Client: What is the starting design, and how does it sit? The target is a DUF892 family protein from Rhodobacterales, possibly a single domain of it, and the design is a 68-residue minibinder.

Target: MMRIDTLEDLYLEQLKDIYSANEQALDITKKMTDAASDADLGNALQAGAGSIRGGLAALEQMAQRHDEHLGGALCKGMKGLAIEAHAQALAQPFGDPATKDAMIITQFQHLAHYAIAGYGCLIAFADRLELDDDLASLKDCLDAAYVTDRTMTQLATGRRSNDART

Starting binder: RKFSDAAIELFRKLLVLAETENTEETKAEAEKLKEQLKELKARYPPDDRDINNIYFYISIKMKYHFGI

This is the structural model for those sequences.
Amino acid sequence: MMRIDTLEDLYLEQLKDIYSANEQALDITKKMTDAASDADLGNALQAGAGSIRGGLAALEQMAQRHDEHLGGALCKGMKGLAIEAHAQALAQPFGDPATKDAMIITQFQHLAHYAIAGYGCLIAFADRLELDDDLASLKDCLDAAYVTDRTMTQLATGRRSNDART
Amino acid sequence: RKFSDAAIELFRKLLVLAETENTEETKAEAEKLKEQLKELKARYPPDDRDINNIYFYISIKMKYHFGI
Repeated sequence: MMRIDTLEDLYLEQLKDIYSANEQALDITKKMTDAASDADLGNALQAGAGSIRGGLAALEQMAQRHDEHLGGALCKGMKGLAIEAHAQALAQPFGDPATKDAMIITQFQHLAHYAIAGYGCLIAFADRLELDDDLASLKDCLDAAYVTDRTMTQLATGRRSNDART
Repeated sequence: RKFSDAAIELFRKLLVLAETENTEETKAEAEKLKEQLKELKARYPPDDRDINNIYFYISIKMKYHFGI
């Protein structure tokens, strides 16, 4: 286990943790995309997967600048969220496709909120460490995650699917 | 600066504990520091994105590492 003596040690460890979180979130998001019935939801999930892939690429670039290797770590927080998403949205039977879609939105927003929170934490550390390149990249990742979350909120409240209410 | 040195140290301690073996001793320390984090959060506006993000992130790590 790496000894965490400094804020920089912690930052590097958290980069690895968030990378693992995004890998797990991508896997379950692809499965939820396949399970979604509503076309707007499917499109939003595909865009969300794209945002997660962008985050993975950005974290890889940050790790390279720090001579760190990513992968192999396991984020326990995202593991828990992914297990719940699978159980609640994929393994559970639904009598109505719209109800299943609503559960998919809910579970995806849990994943998105965790990613937003993780990027927010990295940003606070990067700002203190004066890592300006990392800070700029992390803010872009955070902004992309916020866009995805807002799209899901709009779908959940029916703004994009008002005429589909039954 | 958004967060004081004391706030950053509190975040650091909690995140280090989330990577430390779960014992009665480490769990008790995590519970103590989580209460301090809750008090810190209360000093910010309820819709402050920065503290809310950090609070949620650490809370999820505490939940899945220590069960708290």

Consultant: The structures and outcomes here are all computed predictions, not measurements. The binder lays its first and third helices against a helical face of the target. From the first, Ile8, Phe11, Arg12 and Leu15 cover the target's Leu7, Leu10, Gln14 and Phe125. The third runs from the target's Tyr146, past Ala117, to Glu84. The binder's Asp5 and Lys61 form salt bridges with the target's Arg128 and Asp17, respectively.

Client: What does the first step, N53L, do?

Consultant: It gives about as good a predicted binder. In the third helix, leucine rests on the target's Ile116 and Ala117 just as asparagine does, so a nonpolar group of similar shape seems acceptable. The starting design remains the running best.

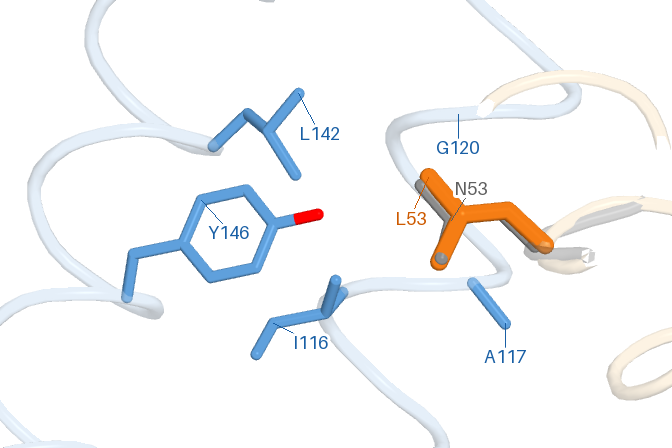
N53L near the target's Ile116 and Ala117, with the old side chain gray, the new one orange and target residues blue. Dashes in these pictures mark polar contacts in a single prediction; the text goes by what most predictions agree on, which may be fewer bonds.

Client: And R49M?

Consultant: Predicted binding hardly changes, and the mutation is left behind. Arginine and methionine both lie against the target's Tyr146 from the third helix, which suggests the positive charge is dispensable.

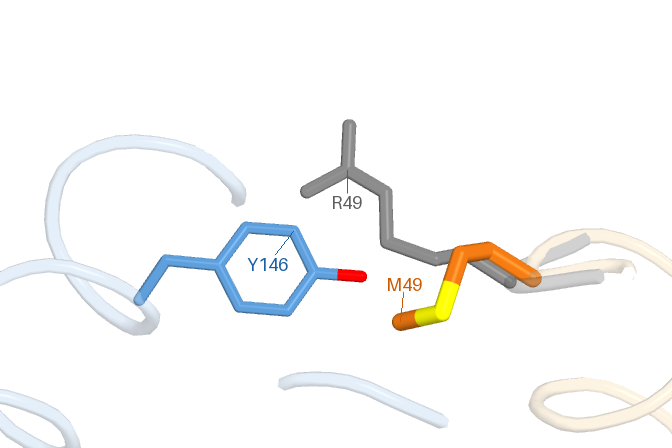
R49M beside the target's Tyr146.

Client: What about R49I?

Consultant: This is neither a better nor a poorer predicted binder, so arginine stays. The shorter isoleucine only grazes the target's Tyr146, apparently at little cost.

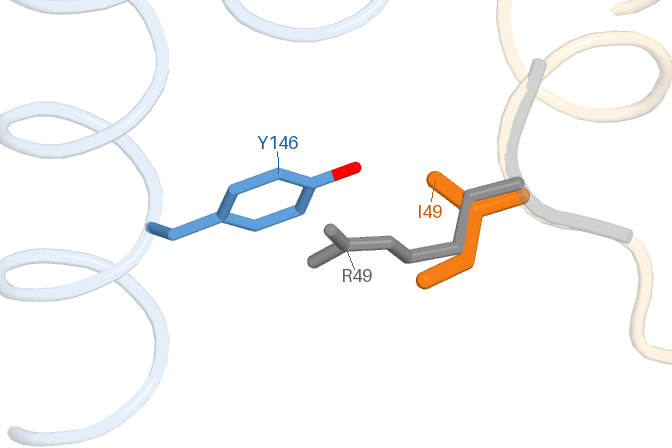
R49I with the target's Tyr146.

Client: How does N53T fare?

Consultant: It makes a poorer predicted binder and is dropped. Threonine keeps the target's Ala117 but loses Ile116. It is shorter than asparagine or leucine and branches next to the backbone, which probably suits both this gap and the helix less well.

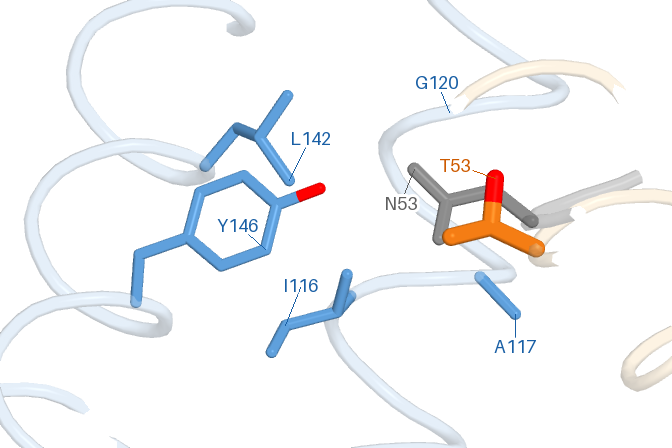
N53T near the target's Ile116, Ala117 and Gly120.

Client: What happens with Y64W?

Consultant: The predicted binder is on a par with the running best, which stands. Late in the third helix, tyrosine covers the target's Gly77 and Gly80 and hydrogen-bonds to Glu84, while tryptophan keeps only Gly77. Either that bond matters little or new packing by the binder's first helix offsets its loss.

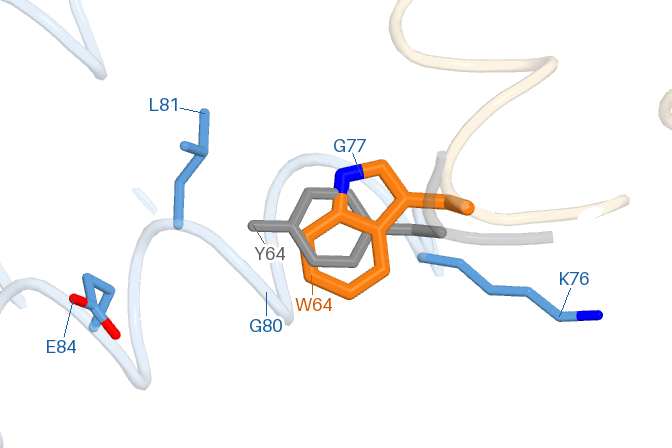
Y64W by the target's Gly77, Gly80 and Glu84.

Client: And S4Y?

Consultant: A poorer predicted binder results, so serine stays. In the binder's opening loop, serine just brushes the target's Arg128, and tyrosine finds no stable partner. The binder's Arg1 stops packing on Arg128 and Phe3 loses its backbone hydrogen bond there, so the bulky ring may displace the loop.

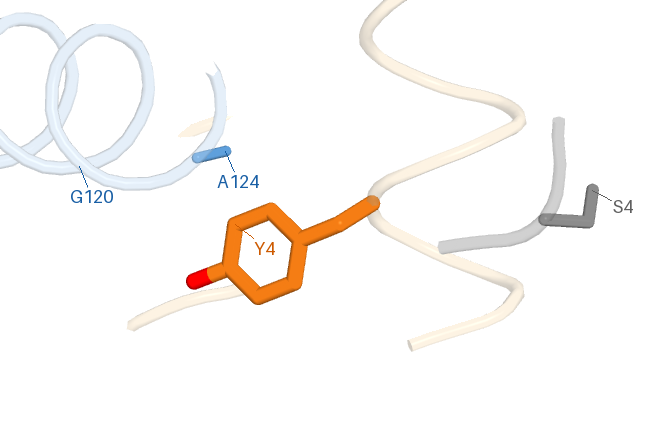
S4Y near the target's Gly120 and Ala124, with the old binder overlaid on the new pose.

Client: What does R49Q do?

Consultant: It leaves the design an equivalent predicted binder and is not adopted. Glutamine makes only glancing contact with the target's Tyr146, where arginine lies against the ring. With methionine and isoleucine also tolerated, this position seems undemanding.

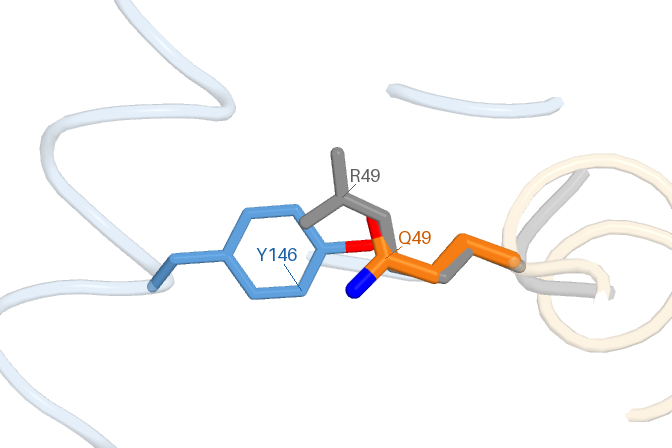
R49Q next to the target's Tyr146.

Client: How about I60V?

Consultant: Predicted binding is much the same, and isoleucine is retained. Valine, a carbon smaller, still meets the target's Tyr114 from the third helix but no longer reaches Gly77, a contact that appears to add little.

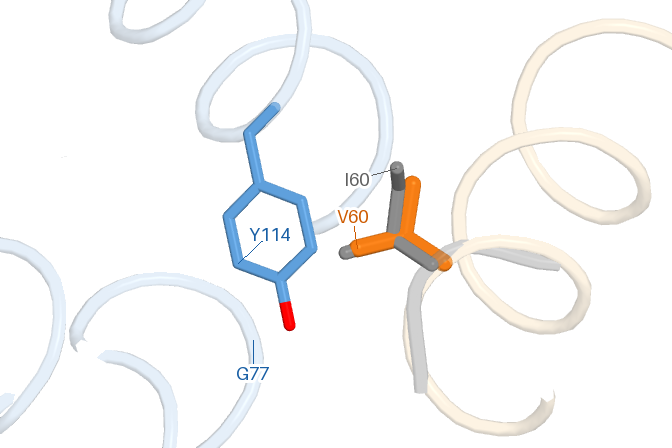
I60V with the target's Gly77 and Tyr114.

Client: And L15I?

Consultant: That gives a better predicted binder and becomes the running best. In the first helix, leucine touches the target's Leu10, Gln14 and Phe125, while isoleucine here holds only Leu10 and Gln14. The contacts don't explain the gain, though the different branching may fit this largely hydrophobic patch more comfortably.

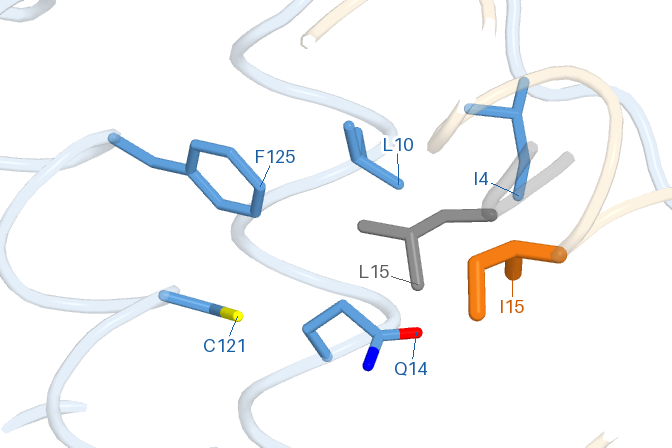
L15I among the target's Leu10, Gln14 and Phe125.

Client: What comes of T20S?

Consultant: The design becomes a better predicted binder, and Ser20 is carried forward with Ile15. Neither threonine nor serine has a lasting target contact from this loop after the first helix. Elsewhere, the binder's Lys61 gains a hydrogen bond to the target's Gln14, while the binder's Val16 leaves the target's Ile4. The effect is presumably indirect, perhaps through how the helices settle.

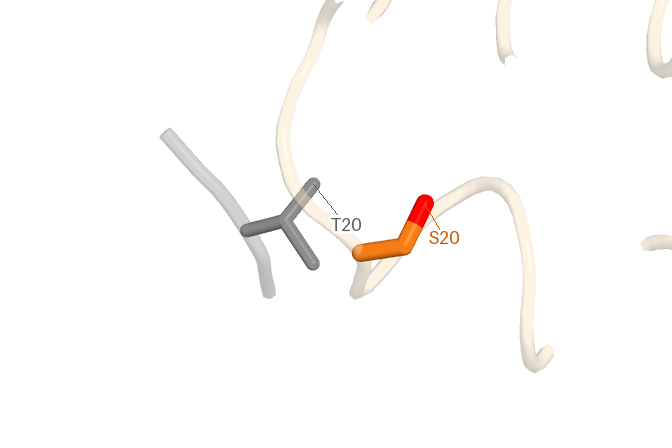
T20S, with no target residue close enough to draw.

Client: What about Y57W?

Consultant: It is a far poorer predicted binder and is discarded. From the middle of the third helix, tyrosine packs against the target's Ile18, Tyr114, Ala117, Gly118 and Cys121 and hydrogen-bonds to Gln14 and Asp17. Tryptophan keeps all but the Asp17 bond, while the binder's Tyr64 comes off the target's Leu81. The larger ring system may be too bulky to seat well.

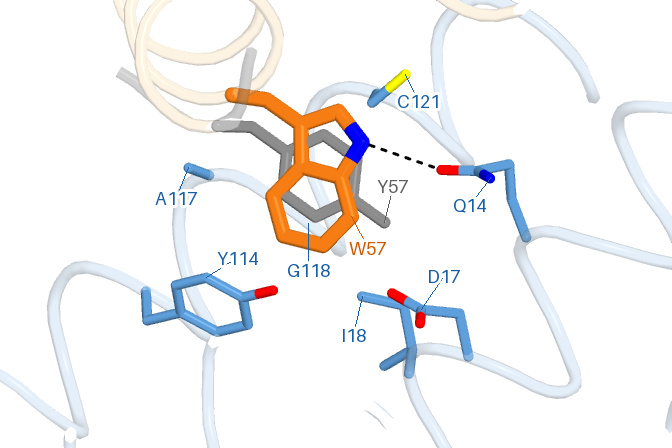
Y57W amid the target's Gln14, Asp17, Tyr114 and Cys121.

Client: And R12Q?

Consultant: There is no real change in predicted binding, so arginine remains. Both side chains lean from the first helix onto the target's Leu10, suggesting that the carbon stem does the work and the charge adds little.

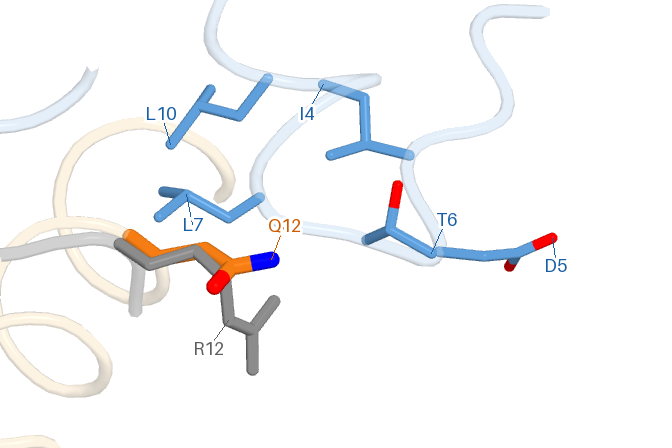
R12Q near the target's Leu7 and Leu10.

Client: How does Y57F compare?

Consultant: As a predicted binder it roughly matches the running best, which keeps tyrosine. Phenylalanine preserves the packing but, lacking the hydroxyl, cannot hydrogen-bond to the target's Gln14 or Asp17. Those bonds therefore look dispensable, and tryptophan's problem is more likely its size and shape.

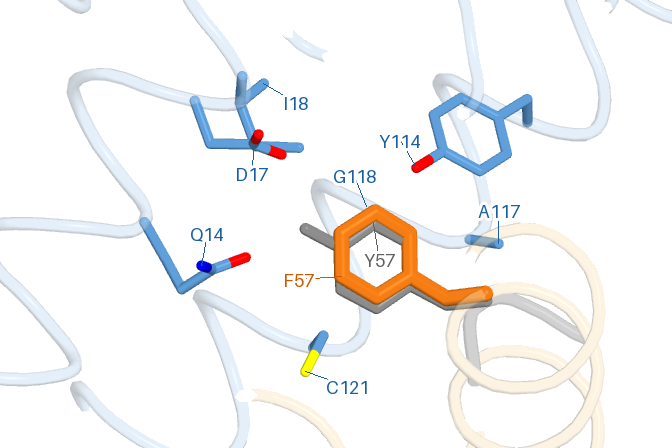
Y57F with the target's Gln14, Asp17, Ala117 and Gly118.

Client: What does F3Y do?

Consultant: It yields a much poorer predicted binder and is set aside. Either ring in the opening loop rests on the target's Ala124, with the backbone bonded to Arg128, so local contacts don't account for the drop. Farther off, the binder's Glu19 and Lys61 lose hydrogen bonds to the target's Gln14, and Asn53 leaves the target's Ile116. The added hydroxyl may shift how the whole binder sits.

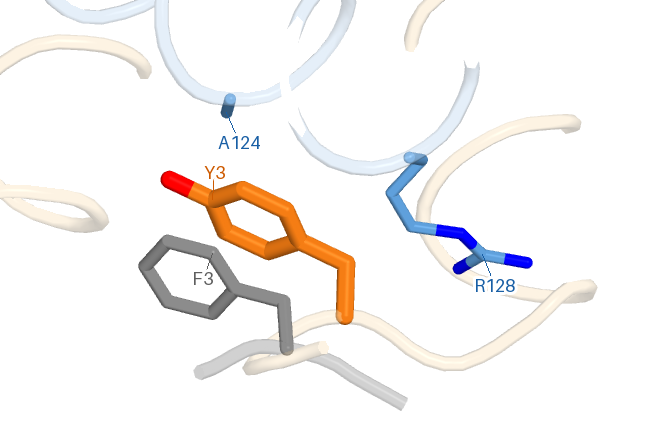
F3Y beside the target's Ala124 and Arg128.

Client: And I15P?

Consultant: The result is a far poorer predicted binder, so isoleucine stays. In the running best it packs against the target's Leu10, Gln14 and now Phe125 too. With proline, no reliable bound arrangement emerges. Proline cannot donate a backbone hydrogen bond and probably disrupts the first helix.

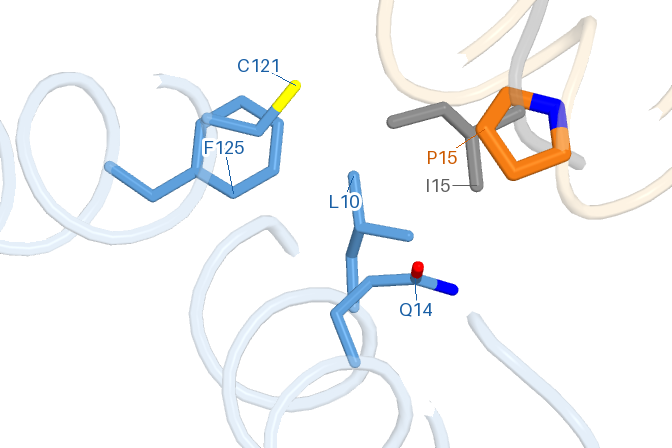
I15P with the target's Leu10, Gln14 and Phe125.

Client: How about N53M?

Consultant: This makes a poorer predicted binder and is not kept. By now asparagine hydrogen-bonds to the target's Tyr146 as well as touching Ile116 and Ala117. Methionine keeps the packing and extends to Gly120 but loses that bond, and the binder's Glu19 and Lys61 lose theirs to the target's Gln14. Since leucine is tolerated in the starting design, excess length is a likelier cause than lost polarity.

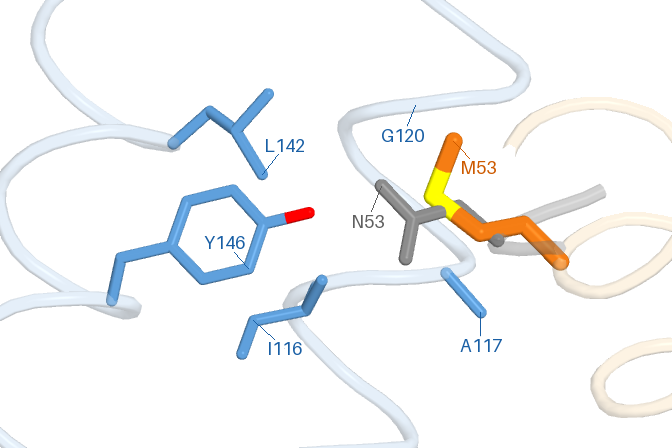
N53M near the target's Ile116, Ala117, Gly120 and Tyr146.

Client: What happens with F56L?

Consultant: It produces a better predicted binder and joins Ile15 and Ser20 in the running best. In the third helix, phenylalanine touches the target's His113, Tyr114 and Ala117, and leucine gives up Tyr114. The smaller hydrophobic side chain may sit more easily here. The binder's Glu19 is also no longer close to the target's Glu13, possibly easing repulsion.

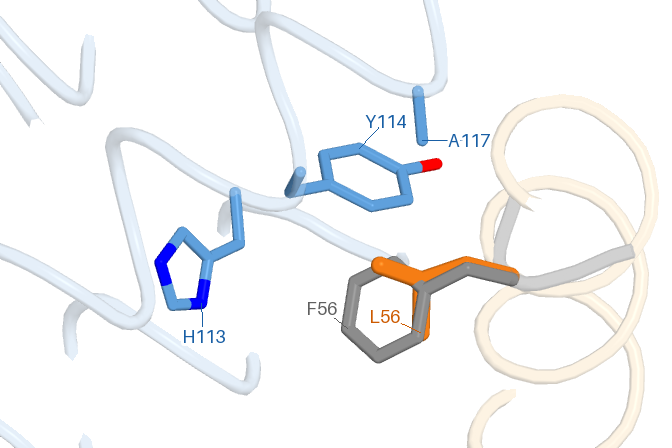
F56L against the target's His113, Tyr114 and Ala117.

Client: And A28G?

Consultant: It leaves a poorer predicted binder, so alanine is kept. Neither residue has a steady target contact from the second helix, but glycine tends to destabilize helices and may loosen the fold. The first helix does rearrange: the binder's Phe11 gains contacts, while Arg12 and Ile15 lose the target's Leu10 and Phe125, respectively.

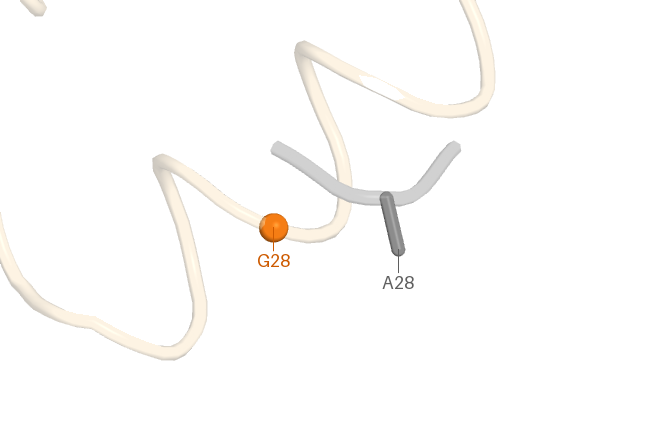
A28G, with no target residue near enough to show.

Client: Which design is best overall?

Consultant: The one carrying L15I, T20S and F56L. It is a far better predicted binder than the start, with a confidently modelled interface.

Final binder: RKFSDAAIELFRKLIVLAESENTEETKAEAEKLKEQLKELKARYPPDDRDINNIYLYISIKMKYHFGI

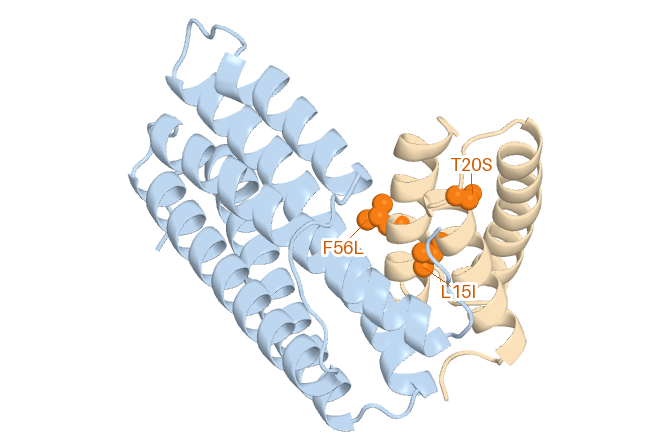
The final complex, with the target pale blue, the binder pale orange and the changed side chains as orange spheres.

Client: So what does this target want from a binder?

Consultant: The predictions favor well-fitted hydrophobic side chains on two intact helices. Binder position 57 suits tyrosine or phenylalanine over the target's Ala117, Gly118 and Cys121. Isoleucine is favored at 15, against the target's Leu10, Gln14 and Phe125, and leucine at 56, against its His113 and Ala117. Position 53 takes asparagine, or leucine in the starting design, while the loops favor phenylalanine at 3 and serine at 4 and 20.

The binder's Ile8, Phe11 and Ile54 add packing, and Asp5 and Lys61 supply salt bridges, though no step tests them. Positions 12, 49, 60 and 64 tolerate the substitutions tried.

The predictions argue against tryptophan at 57, tyrosine at 3 or 4, threonine or methionine at 53, and helix-weakening residues such as proline at 15 or glycine at 28.